The target was bacteriophage lambda head decoration protein D.

Target sequence: MTLETYTPDTRFATSEPAYTTEITIASGEDLAALTPLGQLTATGEFVEWAPGAADGSEVATRMTVAAVDATGGAVVTQAYKSGCFNTDLVVWGAATALQKSLAFAGTPISVQTAG

Starting antibody Fv, numbered sequentially along each chain: VH: EVQLQESGPSLVKPSQTLSLTCSVTGDSVTSDKWSWIRKFPGNKLEYMGYISYSGYAAYHPSLKSRISITRDTSKNQYYLQLNSVTTEDTATYYCASYRGRVWGAGTTVTVSS VL: DIVLTQSPATLSVTPGDSVSLSCRASQSIIISLHWYQQKSHESPRLLIKYASTLLSGIPSRFSGSGSGTDFTLSINSVETEDFGMYFCQQRNYEPSTFGGGTKLEIK

Backbone model:
Amino acid sequence: MTLETYTPDTRFATSEPAYTTEITIASGEDLAALTPLGQLTATGEFVEWAPGAADGSEVATRMTVAAVDATGGAVVTQAYKSGCFNTDLVVWGAATALQKSLAFAGTPISVQTAG
Amino acid sequence: EVQLQESGPSLVKPSQTLSLTCSVTGDSVTSDKWSWIRKFPGNKLEYMGYISYSGYAAYHPSLKSRISITRDTSKNQYYLQLNSVTTEDTATYYCASYRGRVWGAGTTVTVSS
Amino acid sequence: DIVLTQSPATLSVTPGDSVSLSCRASQSIIISLHWYQQKSHESPRLLIKYASTLLSGIPSRFSGSGSGTDFTLSINSVETEDFGMYFCQQRNYEPSTFGGGTKLEIK
């Protein structure tokens, strides 16, 4: 018999499997875990999601698994490519509520409140 | 080593445009996001806005109608332009990297007739 | 806009005292809360990023904690060089905002 306890800081909103892939984070980035990422069309490198941009970073398609310090140069790391995450634990960055609600539309990543 | 240096006028008359330059050395202006932040008399800090890797700029909503942040990649500089200033724009203006790791020394601008 | 409320406004201490500075957000900012120190006639200096991660070169007597809405900067055994202003900043919502600051001063 297992006594269940709540863990208020779990990153997943559901039991849906989350899969990862290898990406390159651009030089100069310094990111927390669970940070939405967009891919620069010029280089293929990932940077913090930047809604309103026009360089590819405006489209959130990945999310950091762990903190990434790329201030000393580009870093190869694992990032989520799918899964259902607790929106209250996602590190959204400076964006409007509307931009956040649209961020992962059409991708295998979803966010919601944990149920 | 990244360094930032603000330059521009120390005195601007009301209704005129405040123009400041931030010179970036030790890094490319296109390799990071760069901010303008000001400190009012009374030690209140205001985040004015930033310019991104691609040259996209985002602004504080209260300033959006009169602020512009731009850059010149050939000079490795980025700029603040604040139109229609009033005495309430008197502050120390800082350029800084977006994540706050590097700040310029700051330049004090007084708006007075 | 997200309001960051720092308390106390002024904290008067003797070197060697341990102190805690509070920053409270008007709604959850997750861990996107950063702490700065600004001494007289200097630029702000980033001490702690993402609520609890100490920057390289910052003395280990500084620490940060909290998530969501309530955040604390702690200084264990204040030194004379620590006196000055302390600001918190959030970068979870546009526009980014700063707290009103806490002045740490010698008693």

All structures and binding effects described here were predicted, and none were measured.

The first step was heavy Y98W + heavy R101Q + light I30T, and the bottom line was far poorer predicted binding. Heavy Arg101 had formed a salt bridge with target Asp30 and rested against target Thr71, while heavy Tyr98 and light Ile30 had only grazed the surface. Losing the positive charge may have mattered, but the variant could not be placed reliably, so its contacts were unknown. The starting design was retained.

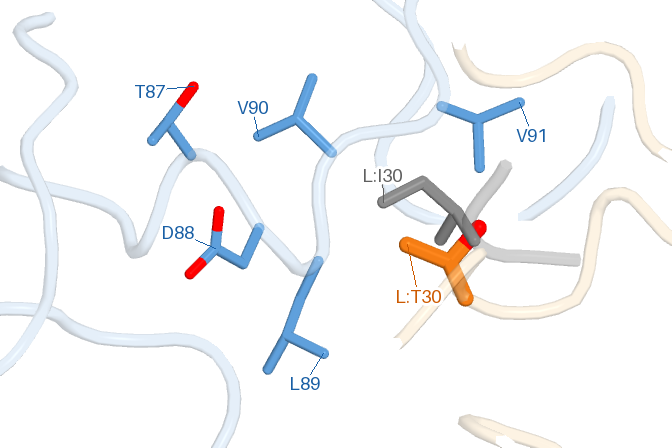
Light I30T, with the old side chain in gray, the new in orange, and target Thr87 to Val91 in blue. Throughout, dashed lines are the polar contacts of just the one model drawn; the text goes by what most predictions agree on, which may be fewer bonds.

Given heavy Y53R + heavy Y98K + light E94A, binding was expected to be greatly diminished. Heavy Tyr53 had hydrogen-bonded to target Glu29 and lain against target Val47, and light Glu94 had touched target Ala94. No dependable complex emerged to explain the loss, but adding positive charge near target acids was apparently not enough. The starting design stayed.

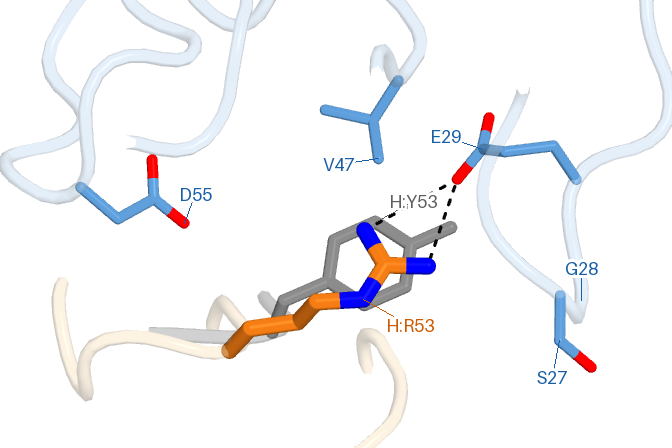
Heavy Y53R, with target Glu29, Val47 and Asp55.

Heavy K33R + heavy R99Y + light E94W was evaluated for its effect on binding, and the prediction was strongly favorable. Heavy Arg99 had formed salt bridges with target Glu29 and Glu48; tyrosine hydrogen-bonded to both instead. Heavy Arg33 paired with target Glu29 and bonded to the backbone of target Glu48, a residue the lysine had scarcely reached. Light Trp94 spread across target Ala94 and Ala95. Plausibly the rings added contact surface while the new arginine preserved charge pairing, though no single substitution could be credited. This became the best design so far.

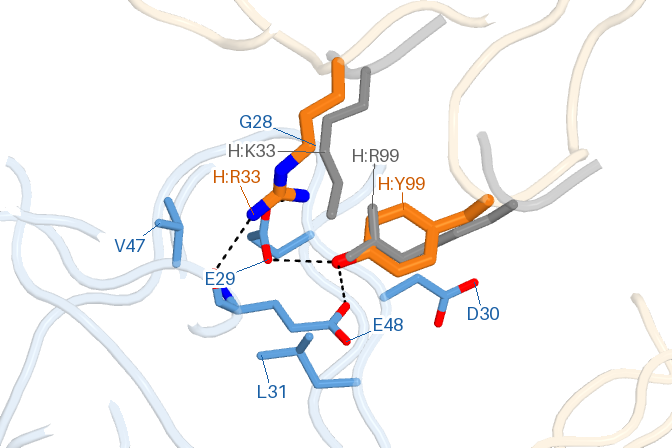
Heavy R99Y and heavy K33R, with target Glu29, Asp30 and Glu48.

The heavy S31N + heavy A58E + light I30V + light Y93Q variant was predicted to be a better binder than the best design so far. Light Tyr93 had made only glancing contact, whereas glutamine hydrogen-bonded to target Lys100 and, backbone to backbone, to target Gly93. Light Val30 kept contact with target Leu89 but not Asp88, and both heavy substitutions remained peripheral. Elsewhere, heavy Tyr98 gained a hydrogen bond to target Glu48. The added polar contacts may explain the gain, and all four substitutions were carried forward.

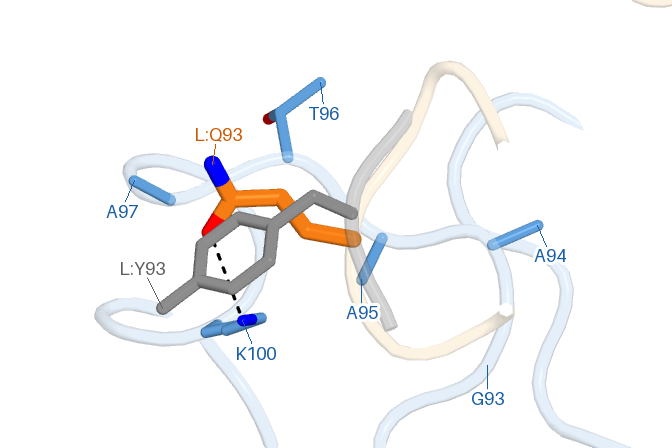
Light Y93Q, with target Gly93 to Ala97 and Lys100.

Upon heavy D32A + light S32N + light S96T, the complex was predicted to form about as readily as before. Light Asn32 sat more snugly against target Val91 than serine had, while the other two positions made little or no contact. Heavy Arg33 gained a salt bridge to target Glu48, but heavy Tyr98 lost its hold on that residue. Gains and losses seemed to cancel, and the substitutions were not kept.

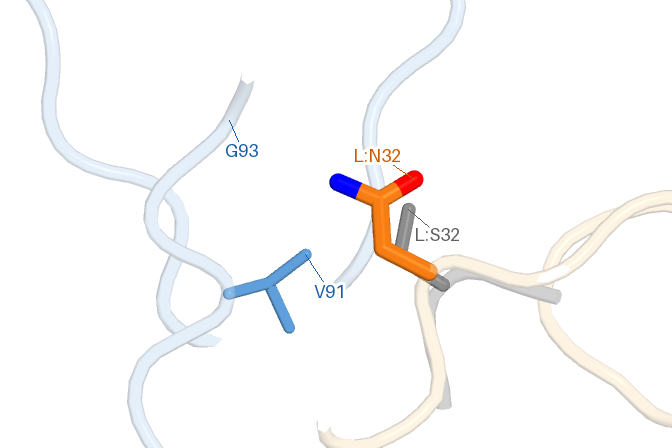
Light S32N, with target Val91 and Gly93.

The bottom line on heavy S54A + heavy Y99R + light R91S was much poorer predicted binding. Without its hydroxyl, heavy position 54 no longer hydrogen-bonded to target Asp55. Heavy Arg99 restored salt bridges to target Glu29 and Glu48, and light Ser91 gained a backbone bond to target Ala94, but hydrogen bonds from heavy Tyr98 to target Glu48 and from light Gln93 to target Lys100 disappeared. The extra charge pairing apparently did not compensate, and the variant was dropped.

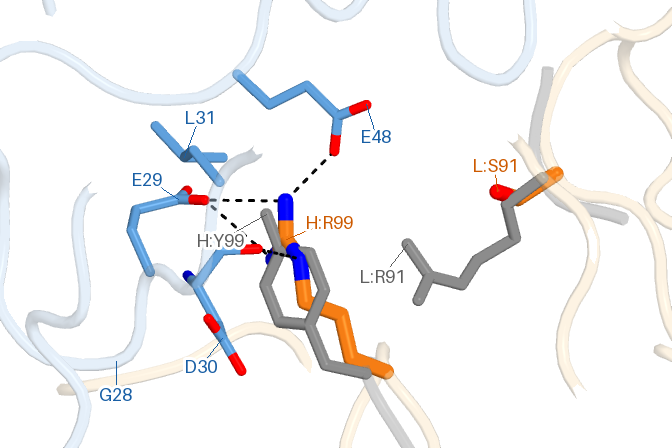
Heavy Y99R and light R91S, with target Glu29, Asp30 and Glu48.

Given heavy N31R + heavy S52H + light V30R, expected binding was sharply diminished. Light Arg30 exchanged valine's nonpolar contact with target Leu89 for hydrogen bonds to the backbone of target Thr87 and Asp88. Heavy Arg31 and His52 added bulk but only brushed the target. As in the previous step, the bonds from heavy Tyr98 to target Glu48 and from light Gln93 to target Lys100 were lost, perhaps because the larger side chains shifted the fit. Nothing was kept.

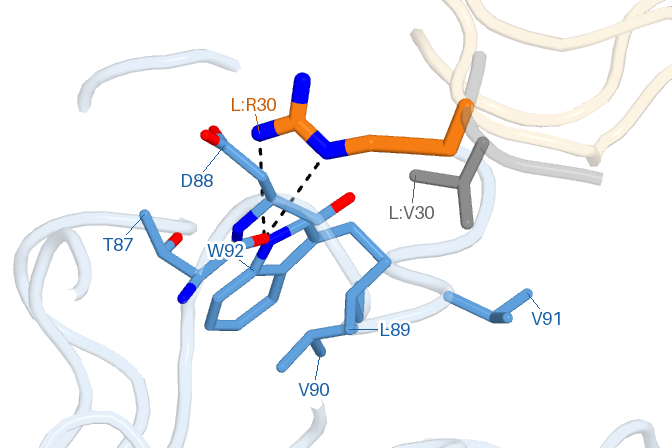
Light V30R, with target Thr87 to Trp92.

Heavy D32A + heavy S52G + light S52T was evaluated next, and the predicted effect on binding was favorable. None of the new residues made substantial contact, so direct interactions did not explain the result. Nearby, heavy Tyr56 shifted from target Gly52 onto target Ala50 and Asp55, and heavy Tyr99 reached target Leu31. The smaller heavy side chains may have let these rings settle. This became the best design so far.

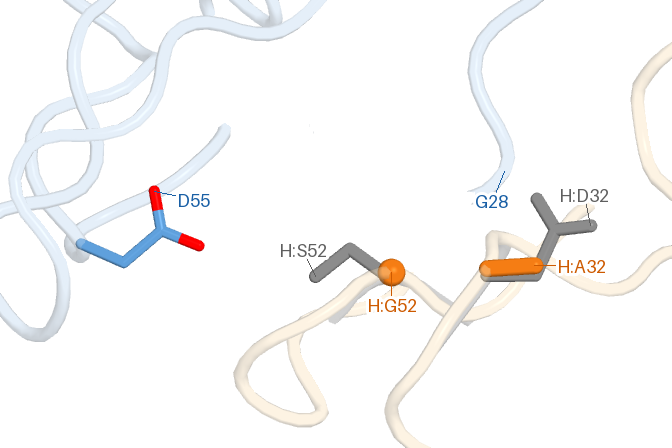
Heavy D32A and heavy S52G, with target Gly28 and Asp55.

The heavy Y99R + heavy R101K + light K49N variant was modelled as a far worse binder than the best design so far. Heavy Arg101 and light Lys49 had each paired with target Asp30 and Asp69. Heavy Lys101 held only the former, and neutral light Asn49 paired with neither. Heavy Arg99 made its salt bridges but lacked the tyrosine's close fit, and heavy Arg33 lost its pairing with target Glu29. Both acidic patches thus appeared less well served, and the variant was set aside.

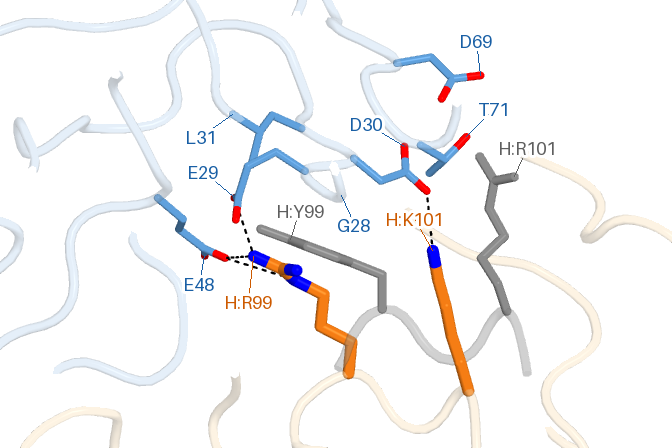
Heavy Y99R and heavy R101K, with target Glu29, Asp30, Glu48 and Asp69.

Upon heavy N31W + heavy Y99D + light R91N, the complex was predicted to form far less readily. Heavy Asp99 gave up the tyrosine's hydrogen bonds and put a negative charge beside target Asp30, probably causing repulsion. The salt bridge from heavy Arg33 to target Glu29 also went. Heavy Trp31 and light Asn91, like their predecessors, hardly met the target. None was carried forward.

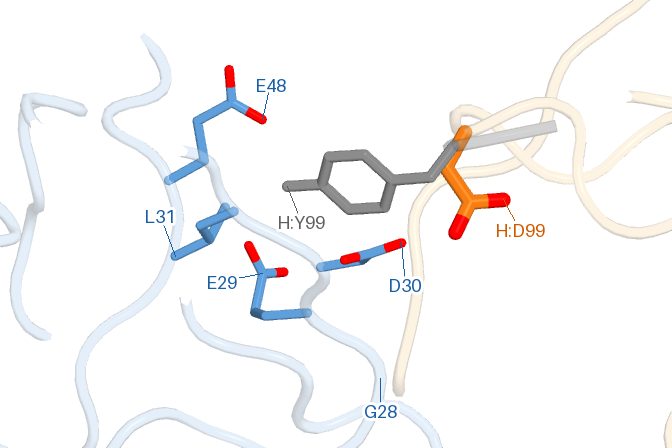
Heavy Y99D, with target Glu29, Asp30 and Glu48.

For heavy Y56Q + heavy Y99H + light V30G, the bottom line was poorer predicted binding. Heavy His99 still hydrogen-bonded to target Glu29 and lay against target Asp30, but missed target Glu48 and Leu31. Heavy Gln56 traded part of the ring's contact surface for bonds to the target backbone, and light Gly30 lost target Leu89. Histidine's partial mimicry of tyrosine may have limited the damage, but the variant was not kept.

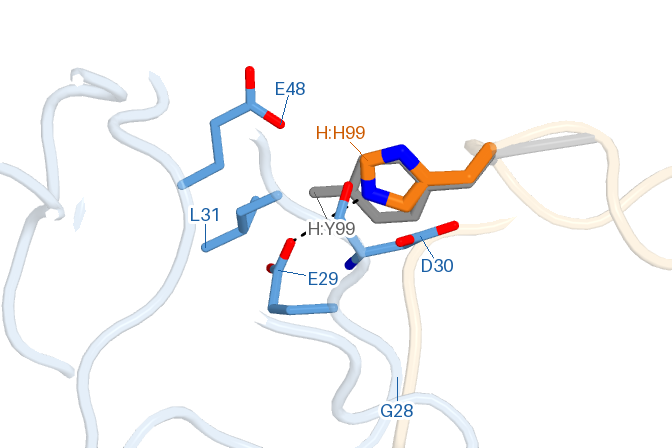
Heavy Y99H, with target Gly28 to Leu31 and Glu48.

Given heavy Y56L + heavy R101W + light R91T, binding was expected to fall steeply. Heavy Trp101 touched target Thr71 but could not replace arginine's salt bridges to target Asp30 and Asp69. Heavy Leu56 met only target Ala54, where tyrosine had covered target Ala50, Ala53 and Asp55. A new backbone bond from light Thr91 to target Ala94 seemed too little in return. The best design so far stood.

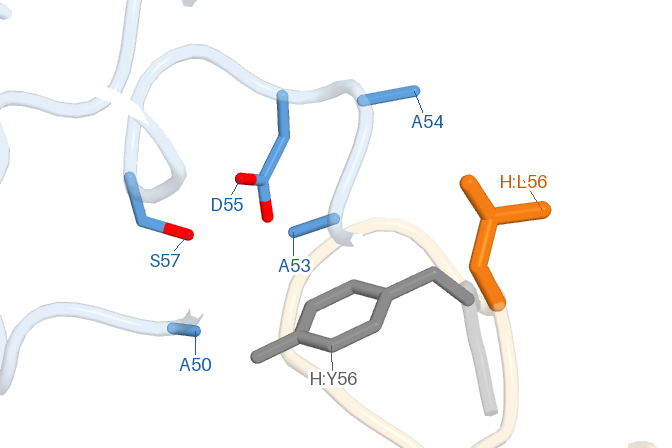
Heavy Y56L, with target Ala50, Ala53, Ala54 and Asp55.

Heavy Y99N + light Y50I + light W94L was evaluated for binding, and the computed call was strongly unfavorable. Light Leu94 preserved tryptophan's contacts with target Ala94 to Thr96, suggesting that the cause lay elsewhere. Heavy Asn99 no longer reached the target glutamates, and light Ile50 kept target Ala32 but lost target Leu31 and the hydrogen bond to the backbone of target Asp30. The variant was discarded.

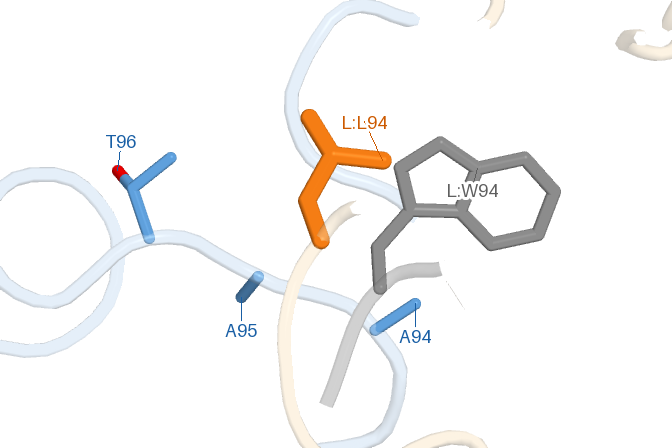
Light W94L, with target Ala94, Ala95 and Thr96.

The heavy R33I + heavy S54A + heavy Y98A + light R91L variant was predicted to bind far worse than the best design so far. The heavy substitutions removed the groups that had bonded to target Glu29, Asp55 and Glu48, respectively; light Arg91 had made little contact. Nonpolar replacements probably left those acids without enough partners, although no trustworthy structure was available to confirm this. Nothing was retained.

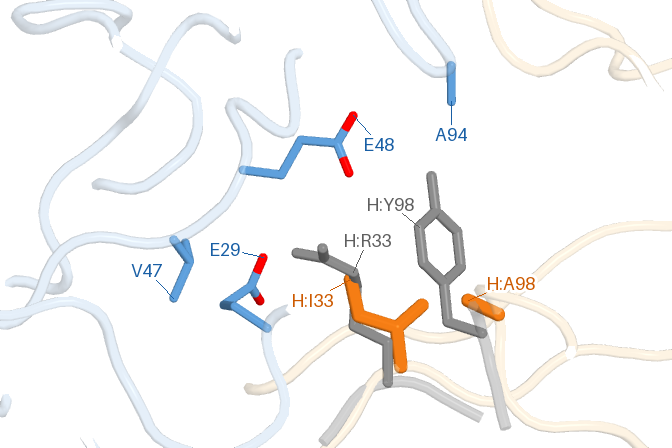
Heavy R33I and heavy Y98A, with target Glu29, Val47 and Glu48.

Upon light I29V + light S32N + light Q93D, the modelled complex formed about as readily. Light Asp93 replaced glutamine's hydrogen bonds with a salt bridge to target Lys100. Light Asn32 again settled against target Val91, and light position 29 stayed out of contact. The new charge pair may have offset the losses, which included heavy Tyr98's bond to target Glu48. The best design so far was unchanged.

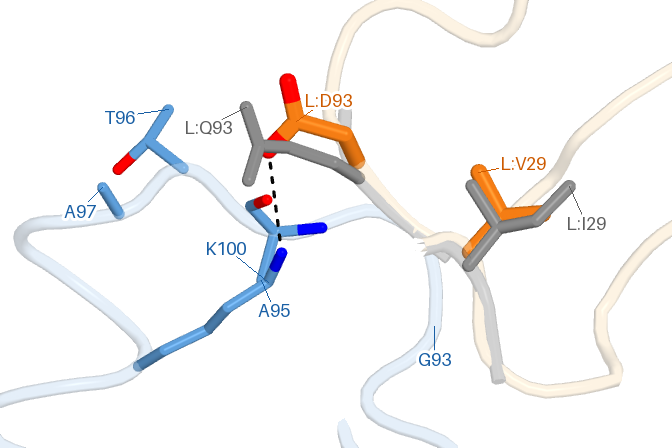
Light Q93D and light I29V, with target Gly93, Ala95 and Lys100.

The bottom line on heavy Y53P + heavy Y99M + light Q93E + light W94Y was far poorer predicted binding. Heavy Tyr53 had hydrogen-bonded to target Ser27 and Glu29 and leaned on target Leu40 and Val47; proline made no lasting contact. Heavy Met99 touched only target Asp30, and light Tyr94 only target Ala94. Light Glu93 paired with target Lys100, but the lost aromatic contacts and hydrogen bonds likely outweighed this. The variant was dropped.

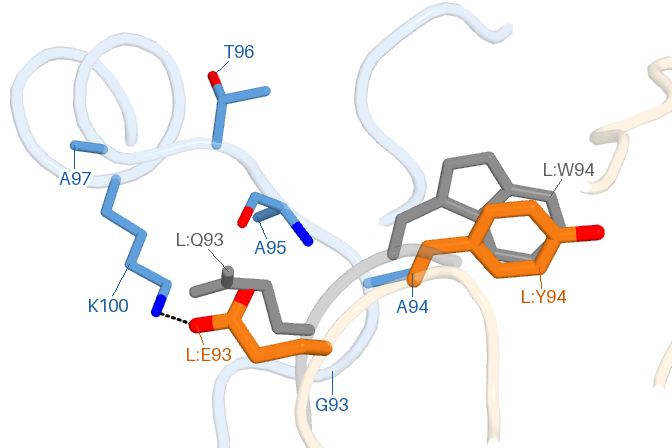
Light Q93E and light W94Y, with target Gly93 to Ala97 and Lys100.

The best design overall came from step eight and was predicted to bind far better than the start, with a confidently modelled interface. It carried heavy S31N + D32A + K33R + S52G + A58E + R99Y and light I30V + S52T + Y93Q + E94W.

Final sequence: VH: EVQLQESGPSLVKPSQTLSLTCSVTGDSVTNARWSWIRKFPGNKLEYMGYIGYSGYAEYHPSLKSRISITRDTSKNQYYLQLNSVTTEDTATYYCASYYGRVWGAGTTVTVSS VL: DIVLTQSPATLSVTPGDSVSLSCRASQSIVISLHWYQQKSHESPRLLIKYATTLLSGIPSRFSGSGSGTDFTLSINSVETEDFGMYFCQQRNQWPSTFGGGTKLEIK

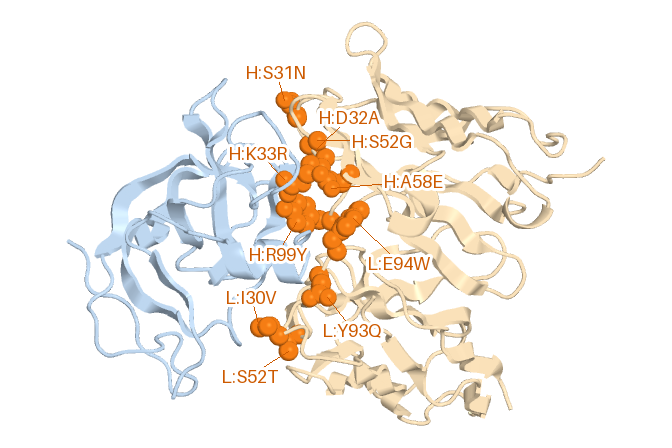
The whole final complex, with the target in pale blue, the binder in pale orange, and side chains that differ from the start as orange spheres.

Because substitutions always came in groups, the preferences at single positions remained inferences. Above all, the predictions favored meeting the target's acids with a mixture of tyrosines and well-placed positive charges. Around target Glu29 and Glu48, that meant heavy Arg33 with heavy Tyr53, Tyr98 and Tyr99, each tyrosine offering a hydroxyl for bonding and a ring for close contact. At target Asp30 and Asp69, it meant heavy Arg101 and light Lys49, with light Tyr50 alongside. At target Asp55, it meant the hydroxyl of heavy Ser54 and the ring of heavy Tyr56.

Across the rest of the site, the predictions favored a compact hydrophobic residue at light 30 against target Leu89 and a large one, such as tryptophan, at light 94 along target Ala94 to Thr96. Light 93 was best given a polar partner for target Lys100, with glutamine retained and aspartate apparently tolerated.

The predictions argued against replacing heavy Tyr99, since every variant that did so fared worse, whether with arginine, aspartate, histidine, asparagine or methionine. They also disfavored combinations that removed the charge at heavy 101 or light 49, stripped hydroxyls facing the target's acids, or added bulk at heavy 31 and 52.